The starting design is a 71-residue helical minibinder aimed at a pectinesterase inhibitor domain-containing protein from Jatropha curcas.

Target: MEICSKVEHNAQFCINLLSSHPETKTMDLYGLAQMVIDTANTKLQEIIAITTSLDQSTKDHVLKARYSSCSIYFAIAVNAMQVSKTCVITKKFSNIDLSLTSAKINVVNCRDNRMGGGTIPPNLAQMIQEFDCICQTGEAITRRLHLKN

Starting design: MEFSDERIRAFFENMPPEDLRPLAMFFAVVFDDDDDEEEKKLFKNPPENSLKNYRRIFEIFLDVMEEREKR

This is the structural model for those sequences.
Amino acid sequence: MEICSKVEHNAQFCINLLSSHPETKTMDLYGLAQMVIDTANTKLQEIIAITTSLDQSTKDHVLKARYSSCSIYFAIAVNAMQVSKTCVITKKFSNIDLSLTSAKINVVNCRDNRMGGGTIPPNLAQMIQEFDCICQTGEAITRRLHLKN
Amino acid sequence: MEFSDERIRAFFENMPPEDLRPLAMFFAVVFDDDDDEEEKKLFKNPPENSLKNYRRIFEIFLDVMEEREKR
Repeated sequence: MEICSKVEHNAQFCINLLSSHPETKTMDLYGLAQMVIDTANTKLQEIIAITTSLDQSTKDHVLKARYSSCSIYFAIAVNAMQVSKTCVITKKFSNIDLSLTSAKINVVNCRDNRMGGGTIPPNLAQMIQEFDCICQTGEAITRRLHLKN
Repeated sequence: MEFSDERIRAFFENMPPEDLRPLAMFFAVVFDDDDDEEEKKLFKNPPENSLKNYRRIFEIFLDVMEEREKR
């Protein structure tokens, strides 16, 4: 499958992601898109859980403010993931790239937080990077779906 | 998740300008769809940790965008 050759920065992650799900060998692009979007949504919920725990436990006002901003970014991303899933299910492929990209950007903005200071823990940063890469894989799949329809 | 109108407004006010356009394009996808069933599906059973009252959030976004354009 040549989908991963279209992933600009993380082709190896794309290959590893698809290889780790053996069912992908029997999926069409539609099934792949659904699987990748579900995987991204699961990762996002894990990111939210950890960020909520960090917010509850940290005493550093700078980090707390950053986690508070992250909560809004993540909430927007959850809505964007729901739109992405709905568009795949209803086969509205022209809209998926915008919704999936929006989810990606909002989660990454928590890591890159242009409005705040402090340093988020490396494990949270890694999880956000993984979400970013999953979304990039999804963008490659949904872009191909859009071109075929 | 529920945030006060003031919190949401402050969030959009402090958003870097380069992030506003991608968000505006996303809202255009959500609300430019002429299928009312899509809107109903998206907001009838909002997922955990999502924004509640998504129409309200969009209206706040539009107000802030208009105000920022006047400056």

The binder's first helix lies across target Ile72, its second runs past target Leu98, Ser102 and Asn109, and its third and fourth reach target Val83 and Asn79. All structures here are computed, so every effect on binding is a prediction rather than a measurement. Substitutions always refer to the binder, and each variant is built on, and compared with, the best design so far.

## Variant 1

Q: Phe26 rests on target Ala80, Val83, Ser99 and Ser102, Glu38 pairs with target Lys92, and Leu42 touches target Gln82 and Val83. Is there any binding benefit from Phe26Arg/Glu38Gln/Leu42Asp?

A: None; the set is a predicted liability, with no reliable pose. Placing charges against a partly nonpolar surface may be costly, though no single substitution can be blamed.

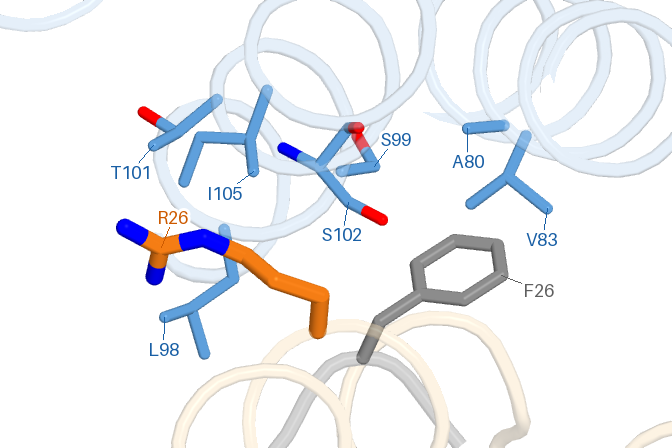
Phe26Arg overlaid on the earlier pose near target Ala80, Val83 and Ser102, with the old side chain gray, the new orange and target residues blue. These views use one predicted model apiece and draw its polar contacts as dashes; the discussion ignores those that don't recur across predictions.

## Variant 2

Q: Asp19 hydrogen-bonds to target Asn109 and forms a salt bridge with target Arg114. Does Asp19Ser/Leu42Met disrupt association?

A: No, predicted association is about the same, and the starting design stays. Ser19 keeps the hydrogen bond without the bridge, while Met42 covers the same patch as leucine. A new bridge from binder Glu39 to target Lys92 may compensate.

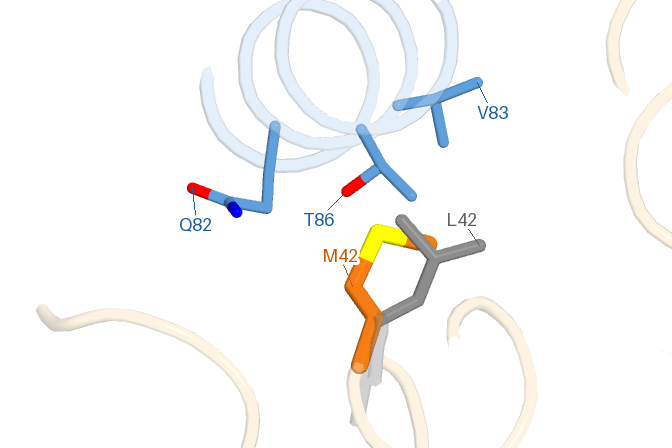
Leu42Met beside target Gln82, Val83 and Thr86.

## Variant 3

Q: Pro22, in the second helix, makes no lasting target contact. Is Pro22Val favourable for binding?

A: Yes, it is predicted to be favourable and is carried forward. Val22 settles against target Ser102 and Ile105, and binder Asp19 also reaches that isoleucine. Valine probably helps by covering nonpolar surface, and perhaps by restoring the backbone hydrogen-bond donor that proline lacks.

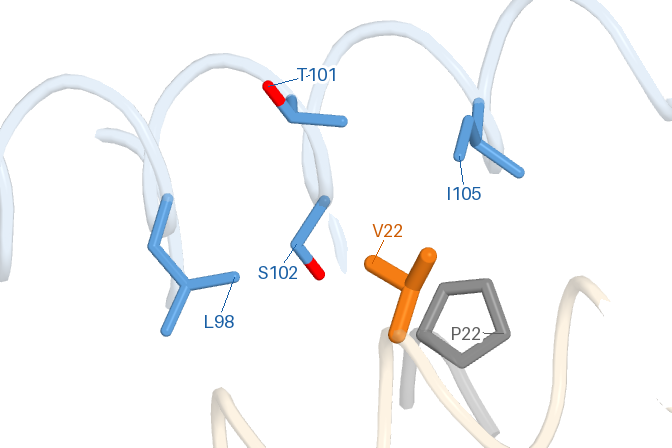
Pro22Val near target Thr101, Ser102 and Ile105.

## Variant 4

Q: Arg7 hydrogen-bonds to target Ser68's backbone and lies on target Ile72, Asn49 grazes the target, and Tyr54 hydrogen-bonds to target Asn79. Does Arg7Asp/Asn49Asp/Tyr54Leu enhance binding?

A: No, predicted binding is diminished. Asp7 only brushes the target and Asp49 has no stable contact, although Leu54 meets target Ile76 and Asn79. Binder Pro47 and Ser50 leave target Val78. The individual contributions cannot be separated.

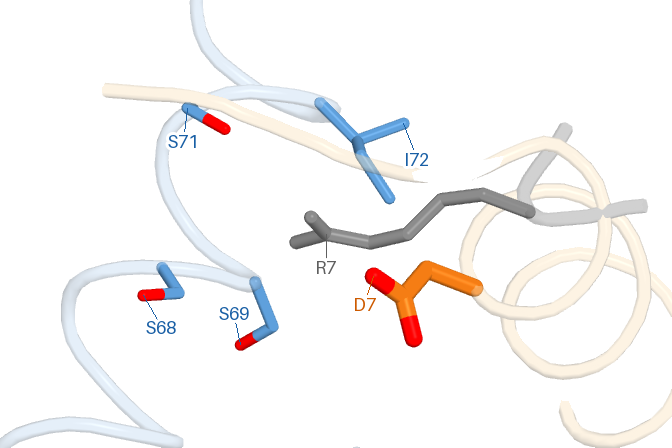
Arg7Asp near target Ser68 and Ile72.

## Variant 5

Q: Glu39 touches target Thr86 and pairs with target Lys92; loop residue Pro47 sits on target Val78 and Gln82. Does Glu39Gln/Pro47Leu retain, exceed or fall short of the binding of the best design so far?

A: It falls short in the prediction, and its placement is uncertain. Removing a charge pair, loosening the loop, or both could be responsible.

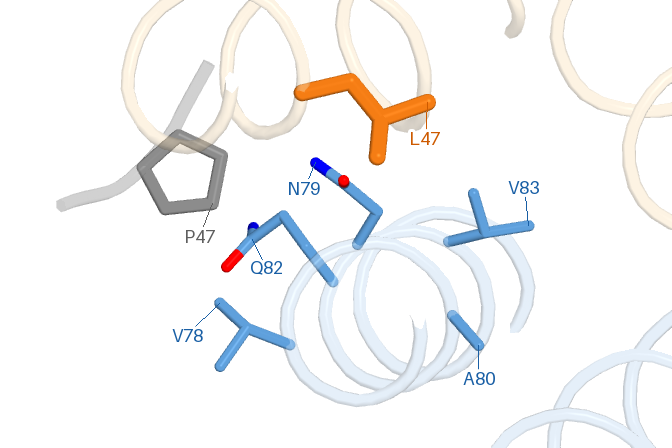
Pro47Leu overlaid on the earlier pose near target Val78 and Gln82.

## Variant 6

Q: Leu51 lies against target Ala75 and Ile76, and its backbone hydrogen-bonds to target Asn79. Does Leu51Lys bring any benefit?

A: No, it is a large predicted liability, leaving no convincing pose. Lysine would probably have to bury its charge against nonpolar side chains, with nothing to repay the loss of surrounding water.

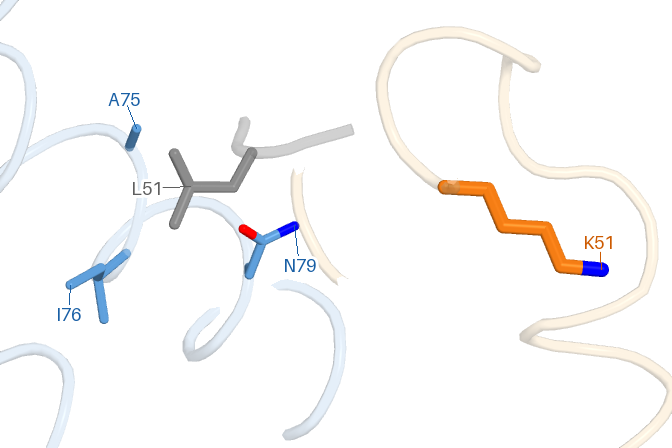
Leu51Lys overlaid on the earlier pose near target Ala75, Ile76 and Asn79.

## Variant 7

Q: Val29 touches target Asn95, and Glu39 bridges to target Lys92. Does Val29Thr/Glu39Gln disrupt association?

A: Yes, association is predicted to suffer, and the pose is unreliable. Both variants containing Glu39Gln fare worse, which suggests the charge matters here, but each includes another substitution.

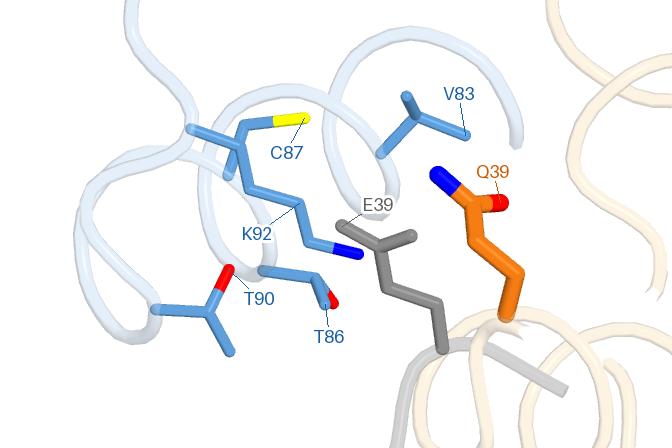
Glu39Gln near target Thr86, Thr90 and Lys92.

## Variant 8

Q: Phe11 covers target Ile72, Tyr73, Ile76 and Met115, while Tyr54 bonds to target Asn79. Is Phe11Val/Tyr54Leu a favourable change?

A: Yes, the prediction is favourable, and both substitutions are kept. Val11 sits on target Ser69, Ile72 and Tyr73, Leu54 on target Ile76 and Asn79, and binder Phe3 gains target Ala75. Smaller side chains may let the helices seat better, despite Asp19 losing its salt bridge. Tyr54Leu also appears in the weaker variant 4, so context seems to matter.

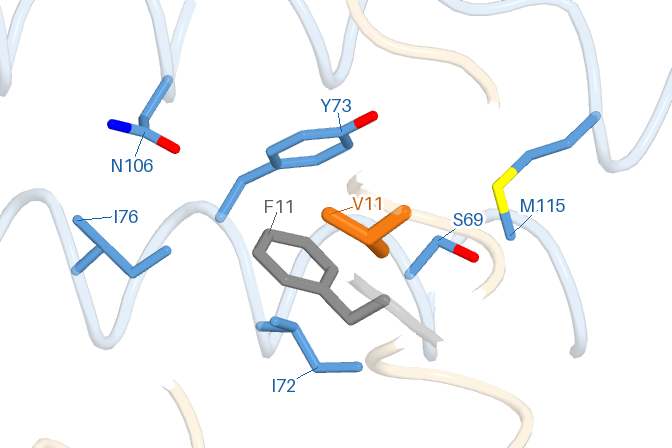
Phe11Val near target Ser69, Ile72 and Tyr73.

## Variant 9

Q: Met25 rests on target Leu98, and Glu38 now only skims target Thr90. Is binding enhanced by Met25Arg/Glu38Lys?

A: Yes, modelled binding is enhanced, and the pair is carried forward. Arg25 still rests on target Leu98, while Lys38 has no lasting contact. The contacts do not explain the gain, though both substitutions reduce the binder's net negative charge.

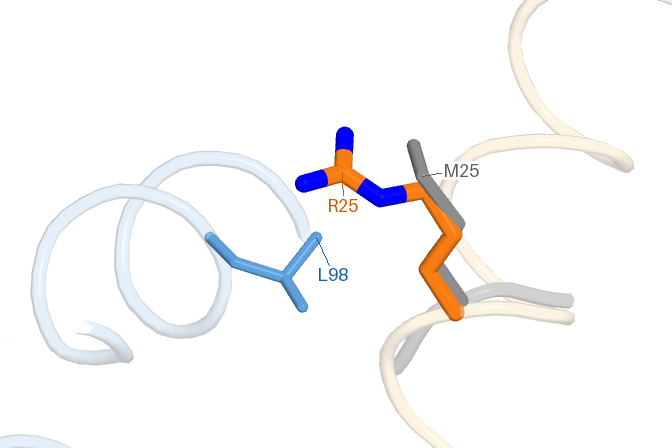
Met25Arg beside target Leu98.

## Variant 10

Q: Leu23 lightly touches target Ile76, Ser102, Ile105 and Asn106, and Arg25 meets target Leu98. How does Leu23Met/Arg25Ala compare with the best design so far?

A: It retains about the same predicted binding and is not adopted. Met23 reaches target Ile76, and even Ala25 touches target Leu98, suggesting that this contact needs no long side chain.

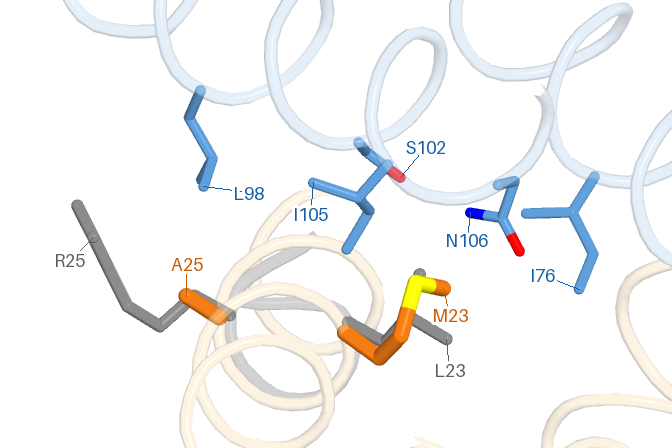
Leu23Met/Arg25Ala near target Ile76, Leu98 and Ser102.

## Variant 11

Q: Ile8 leans on target Ile72, and Val30 grazes target Val83. Is anything gained from Ile8Gln/Val30Thr?

A: No, this is a predicted liability. Both new residues keep those neighbours, but binder Val11 loses target Met115. Polar groups probably suit these hydrocarbon partners less well.

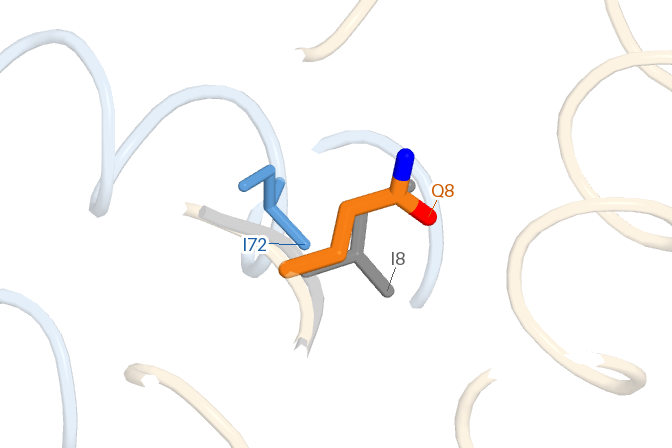
Ile8Gln beside target Ile72.

## Variant 12

Q: Phe12 touches target Ile76, and Leu42's backbone hydrogen-bonds to target Thr86. Does Phe12Leu/Leu42Arg disrupt association?

A: No, computed association is essentially unaffected, and the pair is not kept. Neither new residue holds a target contact, but binder Leu23 moves onto target Ile76, perhaps standing in for the phenylalanine.

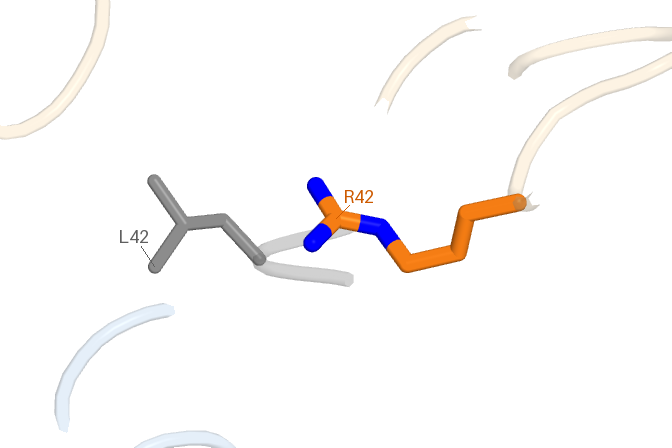
Leu42Arg with the earlier binder overlaid on the new pose and no target residue close enough to draw.

## Variant 13

Q: Arg7 lies along target Ala65, Ser69 and Ile72; Asn14 contacts target Asn113 and Met115; Asp19 contacts target Ile105 and Asn109. Is Arg7Asp/Asn14Ala/Asp19Glu favourable?

A: It is predicted to be neutral and is set aside. Asp7 hydrogen-bonds to target Ser68, and the longer Glu19 adds a salt bridge to target Arg114. Reduced contact between the first helix and target Met115 may offset these gains.

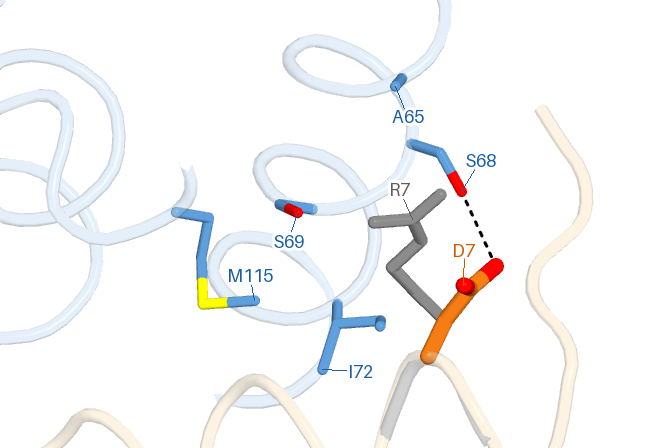
Arg7Asp near target Ala65, Ser68 and Ile72.

## Variant 14

Q: Val29 sits against target Asn95, while Lys38 has no regular partner. Does Val29Asp/Lys38Val enhance binding?

A: No, binding is expected to weaken. Asp29 hardly reaches target Asn95, Val38 only brushes target Lys92, and binder Phe43 loses target Val83. As in variant 7, a polar residue at 29 accompanies a loss without being isolated as its cause.

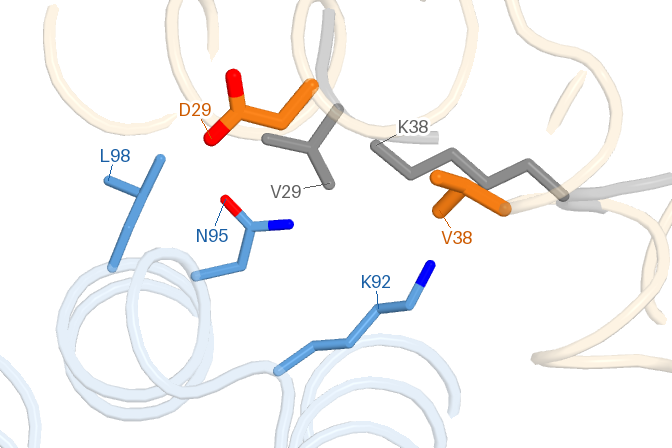
Val29Asp/Lys38Val near target Lys92, Asn95 and Leu98.

## Variant 15

Q: Leu23 sits loosely near target Ile76, Ser102, Ile105 and Asn106. Does Leu23Asn match, exceed or trail the best design so far?

A: It roughly matches the predicted binding, so the best design so far stands. Asn23 hydrogen-bonds to target Ser102 and Asn106, which may only repay the cost of taking an amide out of water.

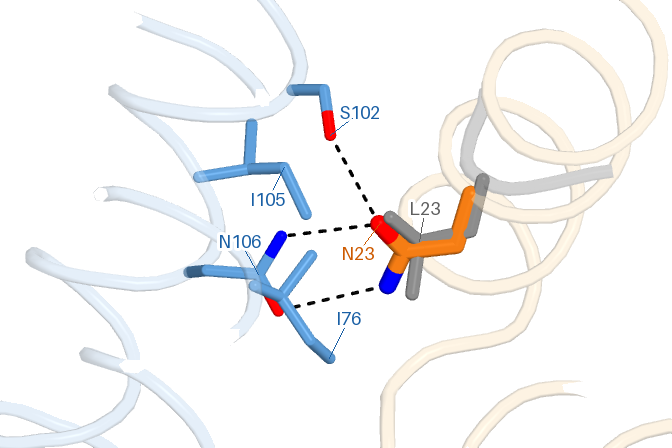
Leu23Asn near target Ser102 and Asn106.

## Variant 16

Q: Asp19 contacts target Ile105 and Asn109, Leu23 fits loosely, and Glu69 has no steady target contact. Is there any benefit from Asp19Glu/Leu23Asn/Glu69Ala?

A: Yes, there is a predicted benefit, and all three are kept. Glu19 bridges to target Arg114, Asn23 bonds to target Ser102 and Asn106, and Ala69 makes no contact. Binder Met1 also settles on target Thr51, Thr52 and Asp55. Asp19Glu and Leu23Asn each appear in a neutral variant, so the gain may depend on combining them, on Glu69Ala, or on both.

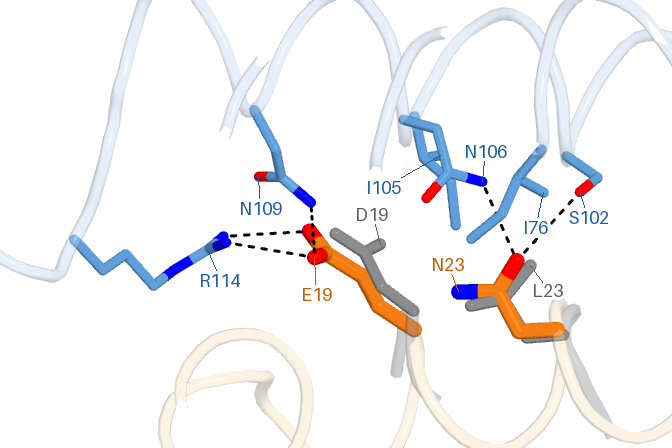
Asp19Glu/Leu23Asn near target Ser102, Asn106, Asn109 and Arg114.

## Variant 17

Q: Arg7 spans target Ser68, Ser69 and Ile72, and Phe43 lies on target Asn79, Gln82 and Val83. Does Arg7Lys/Phe43Tyr disrupt association?

A: Yes, modelled association is weakened. Tyr43 adds a hydrogen bond to target Asn79, but Lys7 keeps only target Ser68, and binder Met1 loses its hold on target Thr51, Thr52 and Asp55. The lost packing may outweigh the new bond.

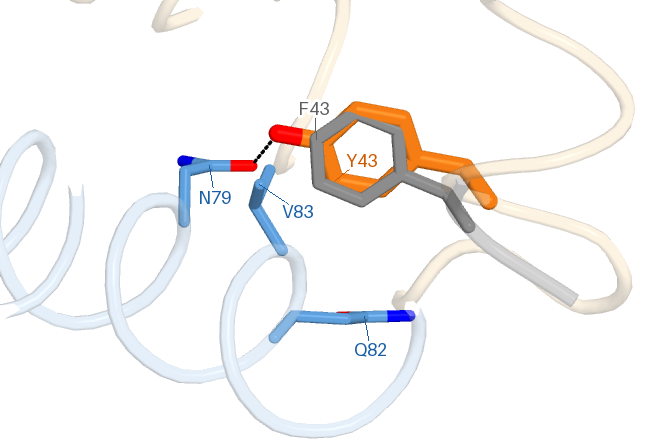
Phe43Tyr near target Asn79, Gln82 and Val83.

## What the target wants

The best design overall is variant 16, which has a confidently modelled interface and is predicted to bind far better than the start. It carries Phe11Val/Asp19Glu/Pro22Val/Leu23Asn/Met25Arg/Glu38Lys/Tyr54Leu/Glu69Ala.

Final design: MEFSDERIRAVFENMPPEELRVNARFFAVVFDDDDDEKEKKLFKNPPENSLKNLRRIFEIFLDVMEERAKR

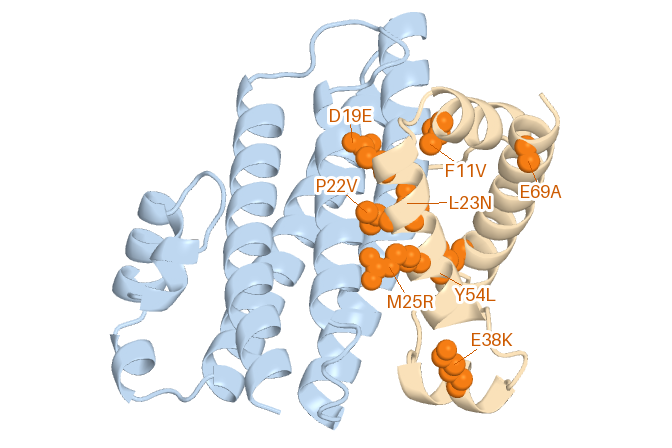
The final complex, with the target pale blue, the binder pale orange and the substituted side chains as orange spheres.

The predictions favour nonpolar cover for target Ile72, Tyr73 and Ile76, supplied by binder Phe3, Ile8, Val11, Leu54 and Ile57, with Phe26 and Phe43 over target Asn79 and Val83. Larger is not always better: valine at 11 and leucine at 54 together outperform aromatics. The clearest single gain is valine at binder position 22, against target Ile105.

Beside this patch, the predictions favour polar partners in combination: binder Glu19 for target Asn109 and Arg114, and binder Asn23 for target Ser102 and Asn106. Binder positions 25 and 42 accept varied side chains.

Above all, they argue against lysine at binder position 51, even though Leu51 is not among the final model's steady contacts. On weaker evidence from combined substitutions, they also discourage charge at binder position 26, polar residues at 8, 29 and 30, neutralising Glu39, and giving up packing for an extra hydrogen bond.